The starting design is a 122-residue nanobody (VHH) directed at 3-aminobutyryl-CoA ammonia lyase, and the modelling finds no dependable position for it on that target. All structures and binding effects here are computed rather than measured, and they may be mistaken.

Target sequence: MSDPREGLTVTHRRYVPYAHAHYAGNLVDGAYTLGLFGDVATEVCIRTDGDEGLFAGYSEVLFHAPVRAGDVLEVTATVARVGRRSRTLDLRAQVVCRGRPDKGASAAEVLAEPVTVVTATGTVVVPGPAA

Starting nanobody: EVQLVESGGGLVQPGGSLRLSCAASGFTFSEYLVAWYRQAPGKGRELVAGIFLDGSAAYADSVKGRFTISRDNAKNTLYLQMNSLRPEDTAVYYCAAGRSIGDLMSGRADYWGQGTLVTVSS

Structure prediction before any mutation:
Amino acid sequence: MSDPREGLTVTHRRYVPYAHAHYAGNLVDGAYTLGLFGDVATEVCIRTDGDEGLFAGYSEVLFHAPVRAGDVLEVTATVARVGRRSRTLDLRAQVVCRGRPDKGASAAEVLAEPVTVVTATGTVVVPGPAA
Amino acid sequence: EVQLVESGGGLVQPGGSLRLSCAASGFTFSEYLVAWYRQAPGKGRELVAGIFLDGSAAYADSVKGRFTISRDNAKNTLYLQMNSLRPEDTAVYYCAAGRSIGDLMSGRADYWGQGTLVTVSS
């Protein structure tokens, strides 16, 4: 029997600060985006269980495209499965706004289509039924 | 067994072109970030170009506009098209693969090839 919490979706939006530029071309390290997955997963656990939960691990992390300082990310967690004390999450980060340095130092645009940059499958754990 | 095998190196005159290939086996190529590195005699290994899962690329400043990295996931192959070659491009070129951006971009990839020599001289 599927749990009614399956399909629950939480979305955060985050401007990527230039302080997080790590490599040439203002590329941001993969750890930054994984931190954002931790943030959105915490809210999921609060909503599913009344507990911040603990991130237990990833079964998959895929870096599809670069994240750059100055991007605006949409970071989404969806509950894929509810176990006894585990919640399996489908995680996605997409760029929805991006800089246009070809048009000026501070120029930017809203993308016509979001660009998927990172996807992951993660597991969080919560206390038993006492949430 | 994981293997990365480079080919296409050789001797070429300045201004010439070469295309390097890297055949991959033993892992799910389409899930890995892949890159070309090079090492000139007496120098450290340096990143030439890297390519993300969707085909987006990053290049060292010294090769931008002259080199093009690409991948063919159906053939498990990474390519480097090198145009307008200069004597300073002389090096052993290595194929590298990793699942972490930080490891691949810092030269700590999971897998490395044996290298193919490119010599640019008049």

Residues are numbered sequentially along each chain, without an antibody numbering scheme. Each trial makes one swap in the template, meaning the best design so far.

Trial 1 changes the binder's glutamate 31 to lysine, in CDR1, and is predicted to make it bind the target far better. The nanobody now takes up a defined position, with Lys31 forming a salt bridge to the target's Glu60 and resting against Leu62 on the same strand. Lysine suits this pair, offering a positive tip to the acid and a hydrocarbon stem to the leucine. The original glutamate would have brought a negative charge toward Glu60, which may explain why the start does not settle. Lys31 enters the template.

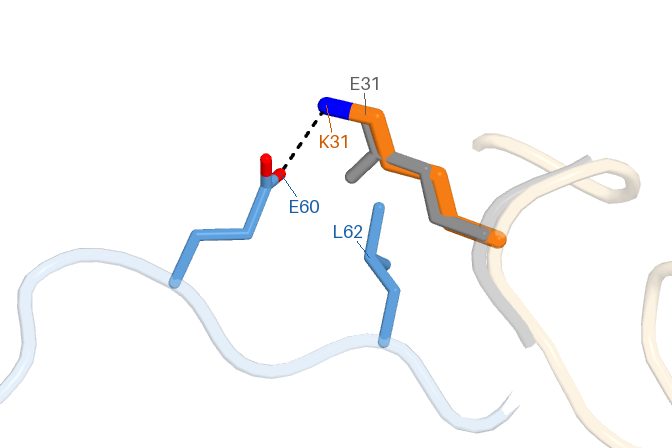
Glutamate 31 to lysine, with the old side chain in gray, the new one in orange and the target's Glu60 and Leu62 in blue. Dashes in these pictures mark polar contacts in a single prediction; only those that persist from model to model count as bonds in the text.

In trial 2, swapping aspartate 54 to tyrosine in CDR2 should make binding much weaker. The binder's Asp54 lies against the target's His64 and Ala65 and shares a backbone-to-backbone hydrogen bond with His64. With tyrosine there, the nanobody can no longer be placed reliably. A large ring may be hard to accommodate where the two backbones come so close. The template keeps Asp54.

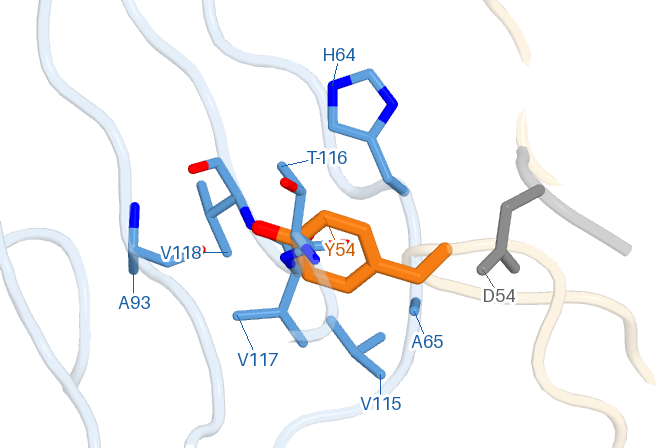
Aspartate 54 to tyrosine, laid onto the earlier design's pose, with target residues including His64, Ala65 and Val115 to Val118.

When trial 3 turns leucine 53 to valine, also in CDR2, predicted affinity falls sharply. Leu53 nestles against the target's Leu62, Phe63 and His64, while its backbone hydrogen-bonds to those of Phe63 and His64. The valine variant has no settled position on the target. Valine is still hydrophobic, but it is shorter and branches closer to the backbone, so it probably cannot fill the same space. Leu53 stays.

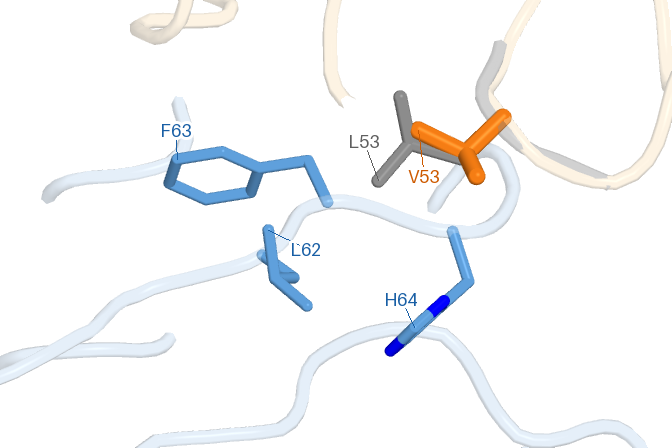
Leucine 53 to valine, beside the target's Leu62, Phe63 and His64.

Against the template, trial 4's swap of valine 34 to methionine in CDR1 is predicted to give a better binder. Neither residue makes a lasting contact with the target, and the differences appear in CDR3. There the backbone of Gly102 gains a hydrogen bond to the target's Asp29, while Ile101 loses contact with the target's Tyr23 and Met105 with its Leu27. Position 34 usually points into a nanobody's core, so methionine may alter how the loops are supported, though the contacts alone do not explain the gain. Met34 is carried forward.

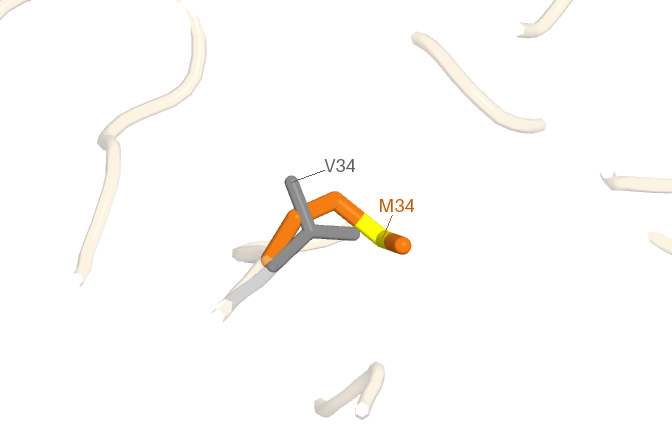
Valine 34 to methionine, with no target residue near enough to be drawn.

Trial 5 changes serine 56 to leucine in CDR2, which makes the modelled nanobody bind far worse. Ser56 sits against the target's Pro66, and with leucine in its place no trustworthy arrangement of the complex emerges. Although leucine can pack well with proline, this spot beside the target's loop may have room only for something small. The template retains Ser56.

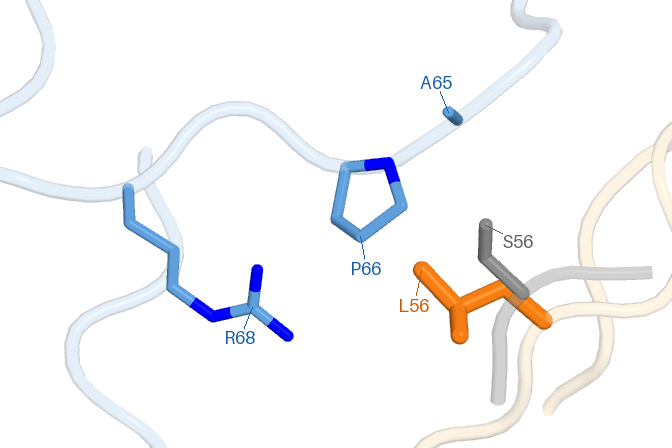
Serine 56 to leucine, with the target's Ala65, Pro66 and Arg68.

Trial 6 adds a swap in CDR3, glycine 102 to glutamate, and it should make binding tighter. Gly102 offers a backbone hydrogen bond to the target's Asp29. Glu102 instead lies against Asp29 and hydrogen-bonds to the backbone of Gly30 and Ala31, in a target helix. This brings two negative charges close together, which is ordinarily a cost. However, exposed backbone NH groups at the start of a helix are good partners for a carboxylate, and those bonds plausibly outweigh the repulsion. Glu102 joins the template.

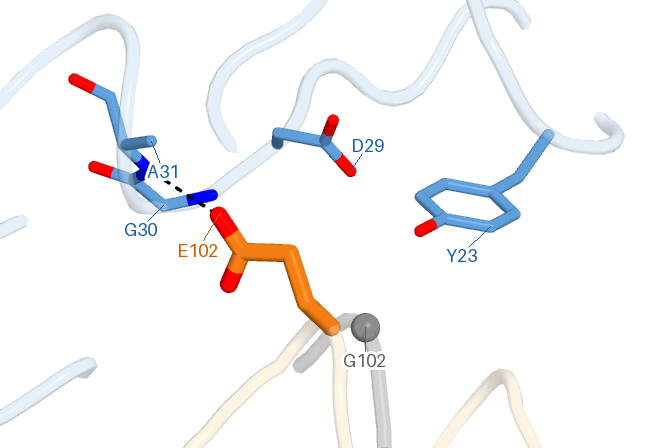
Glycine 102 to glutamate, near the target's Tyr23, Asp29, Gly30 and Ala31.

When trial 7 takes glutamate 102 to phenylalanine, computed affinity drops steeply. The charge conflict with the target's Asp29 disappears, but so do the hydrogen bonds to Gly30 and Ala31, and the ring only grazes Tyr23 and Asp29. This suggests that the polar bonds are worth more than relief from the neighbouring charge. Glu102 remains.

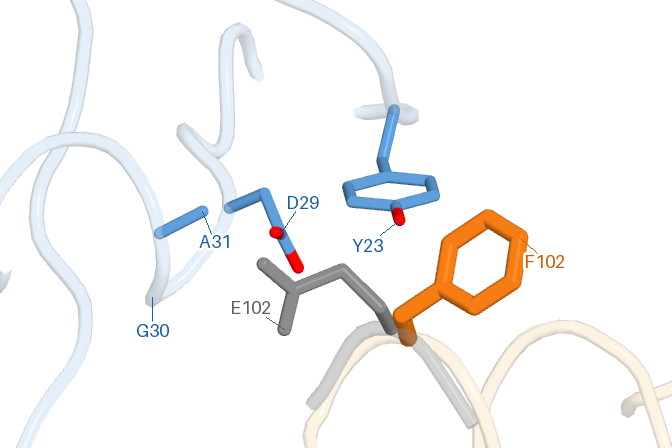
Glutamate 102 to phenylalanine, with the target's Tyr23, Asp29, Gly30 and Ala31.

Compared with the template, leucine 53 to phenylalanine in trial 8 is predicted to leave a much poorer binder. Phe53 still lies against the target's Leu62, Phe63 and His64, but the backbone hydrogen bonds at this position are gone. Its neighbours suffer too: the binder's Leu33 and Phe52 lose their packing against Phe63, and Asp54 loses its packing against His64. The larger ring seems to prop CDR2 away from the target. The swap is dropped.

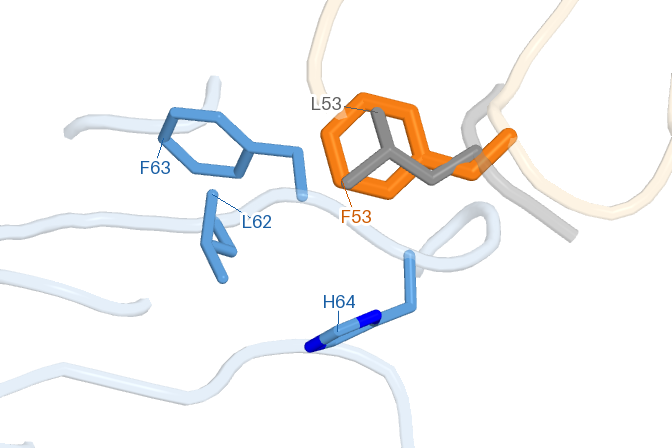
Leucine 53 to phenylalanine, shown with the target's Leu62, Phe63 and His64.

Trial 9 repeats serine 56 to leucine, now in a template carrying Met34 and Glu102, and the nanobody is again expected to bind far worse. This time the complex has a defined arrangement, in which Leu56 touches the target's Pro66 as serine does. The contacts do not account for the loss, but the same result in two backgrounds argues against leucine here. Ser56 stays.

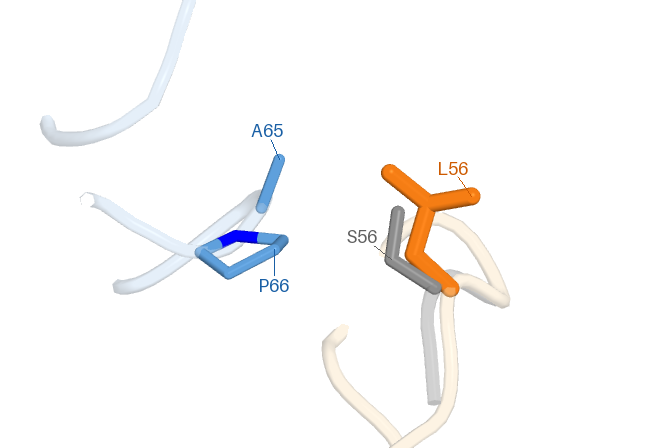
Serine 56 to leucine, beside the target's Ala65 and Pro66.

Swapping leucine 53 to arginine in trial 10 should weaken binding greatly. Arg53 keeps contact with the target's Leu62, Phe63 and His64, preserves the backbone bond to His64 and adds another hydrogen bond to that residue. However, the backbone bond to Phe63 is lost, as is the packing of the binder's Phe52 against it. The new polar contact apparently cannot make up for a looser fit around Phe63. The template keeps Leu53.

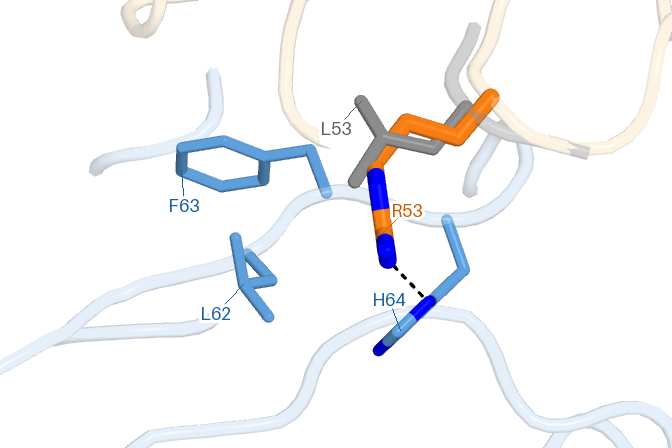
Leucine 53 to arginine, with the target's Leu62, Phe63 and His64.

When trial 11 turns glutamate 102 to leucine, modelled affinity falls a long way. Leu102 settles against the target's Tyr23, giving up the contact with Asp29 and the hydrogen bonds to Gly30 and Ala31. Like phenylalanine, leucine has no side-chain group to bond with the helix backbone, which is the likely reason both fare badly. Glu102 is retained.

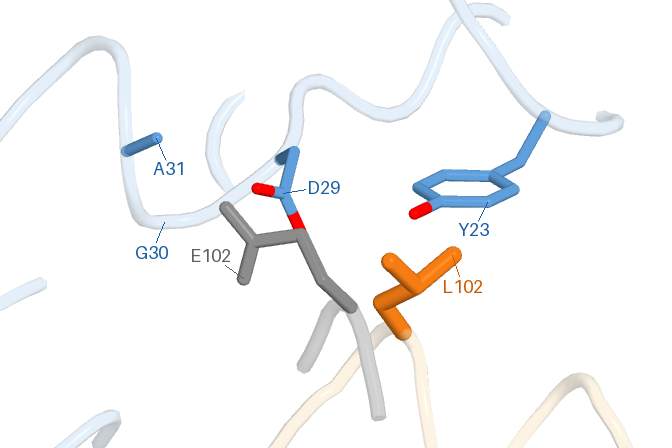
Glutamate 102 to leucine, near the target's Tyr23, Asp29, Gly30 and Ala31.

Set against the template, leucine 53 to lysine in trial 12 is predicted to yield a far poorer binder. In place of Leu53's close fit along the target's Leu62, Phe63 and His64, there is no reliable placement at all. A flexible, charged side chain is probably ill suited to this largely nonpolar patch. Leu53 stays in place.

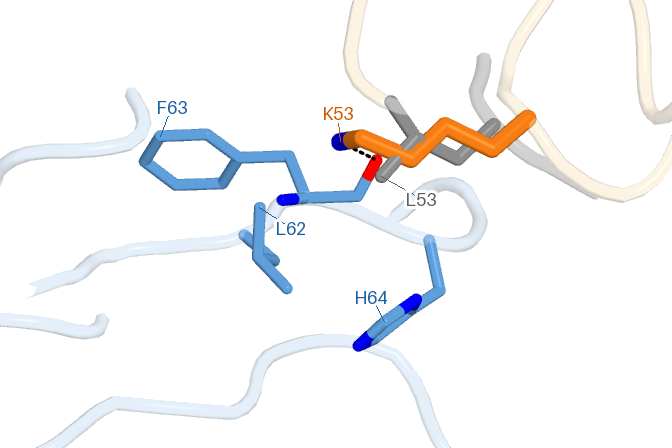
Leucine 53 to lysine, alongside the target's Leu62, Phe63 and His64.

Trial 13 changes tyrosine 59 to tryptophan in CDR2, and the nanobody is predicted to bind about as well as before. Both rings only brush the target's Ala24. The position appears to lie at the rim of the interface, where a larger ring finds little more to touch. The template keeps Tyr59.

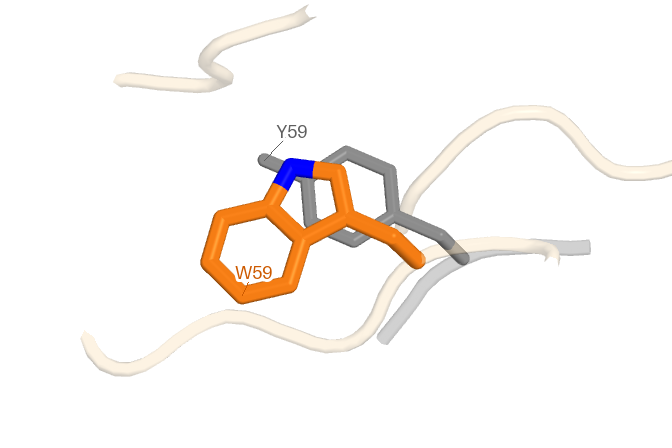
Tyrosine 59 to tryptophan, with no target residue close enough to show.

In trial 14, swapping tyrosine 59 to phenylalanine should leave binding much the same. Phe59 has the same glancing contact with the target's Ala24, so the tyrosine hydroxyl seems to contribute little. The template is unchanged.

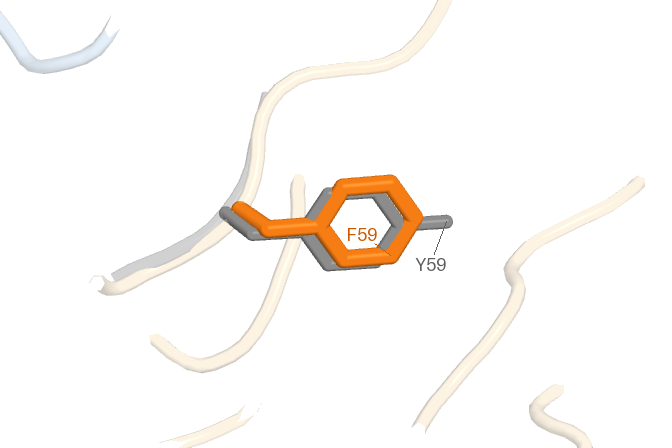
Tyrosine 59 to phenylalanine, with no target residue within drawing range.

When trial 15 puts the leucine 53 to valine swap into the current template, with Met34 and Glu102 present, predicted affinity again falls sharply. Unlike in trial 3, the variant can be placed on the target. Val53 only skims the target's Phe63 and His64, with neither the Leu62 contact nor the backbone hydrogen bonds, and the binder's Leu33 also comes away from Phe63. This supports the idea that valine is too short to seat the loop. The swap is not kept.

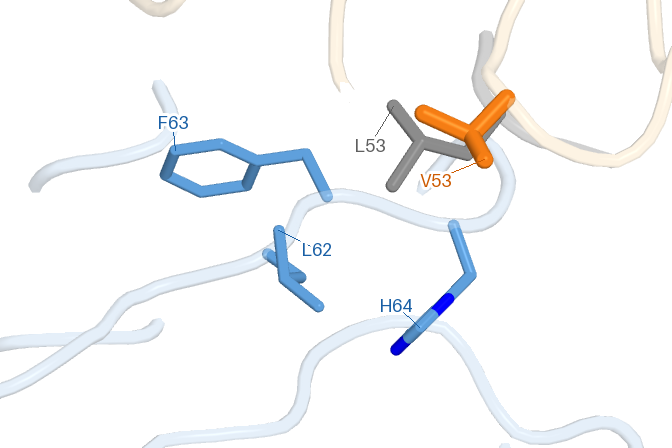
Leucine 53 to valine, shown with the target's Leu62, Phe63 and His64.

Relative to the template, aspartate 54 to phenylalanine in trial 16 is predicted to give a poorer binder. Phe54 preserves the backbone hydrogen bond and the packing with the target's His64, but loses contact with Ala65. The setback is smaller than tyrosine's, although the two swaps are made in different templates. Both suggest that an aromatic ring fits here less well than the compact aspartate. Asp54 remains.

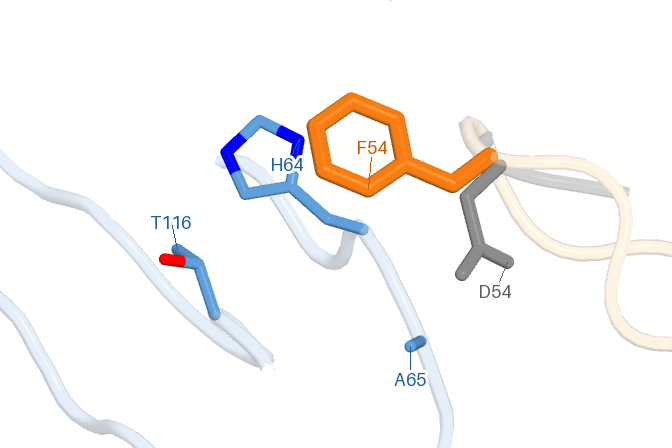
Aspartate 54 to phenylalanine, with the target's His64, Ala65 and Thr116.

The best design overall is the one from trial 6, which combines glutamate 31 to lysine, valine 34 to methionine and glycine 102 to glutamate. It is predicted to bind far better than the start, and its interface is modelled with confidence.

Final nanobody: EVQLVESGGGLVQPGGSLRLSCAASGFTFSKYLMAWYRQAPGKGRELVAGIFLDGSAAYADSVKGRFTISRDNAKNTLYLQMNSLRPEDTAVYYCAAGRSIEDLMSGRADYWGQGTLVTVSS

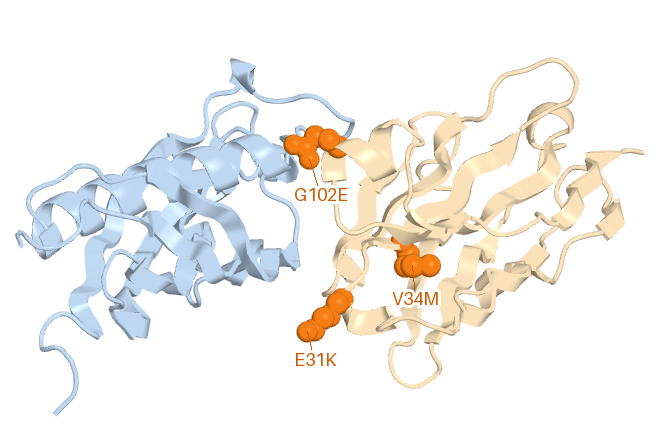
The whole final complex, with the target in pale blue, the binder in pale orange and the side chains that differ from the start as orange spheres.

The predictions favor a binder that lies closely along the target's strand and loop from Glu60 to Pro66. At one end, the binder's Lys31 supplies a positive partner for Glu60. In the middle, the target's Phe63 gathers the binder's hydrophobic Leu33, Phe52, Leu53 and Ile101, while the backbones of Leu53 and Asp54 pair with the target's own. On a second patch, the binder's Glu102 hydrogen-bonds to the helix backbone at Gly30 and Ala31, and Met105 covers the target's Tyr23 and Leu27. The roles of Leu33, Phe52, Ile101 and Met105 rest on modelled contacts alone, since no trial varies them. Met34 appears to help indirectly, and position 59 accepts any of the aromatic residues tried.

The predictions disfavor glutamate at binder position 31, aromatic rings at 54, leucine at 56, hydrophobic replacements at 102, and every shorter, bulkier or charged substitute tried at 53. They favor lysine at 31, methionine at 34, leucine at 53, compact side chains at 54 and 56, and glutamate at 102 despite the like charge beside it.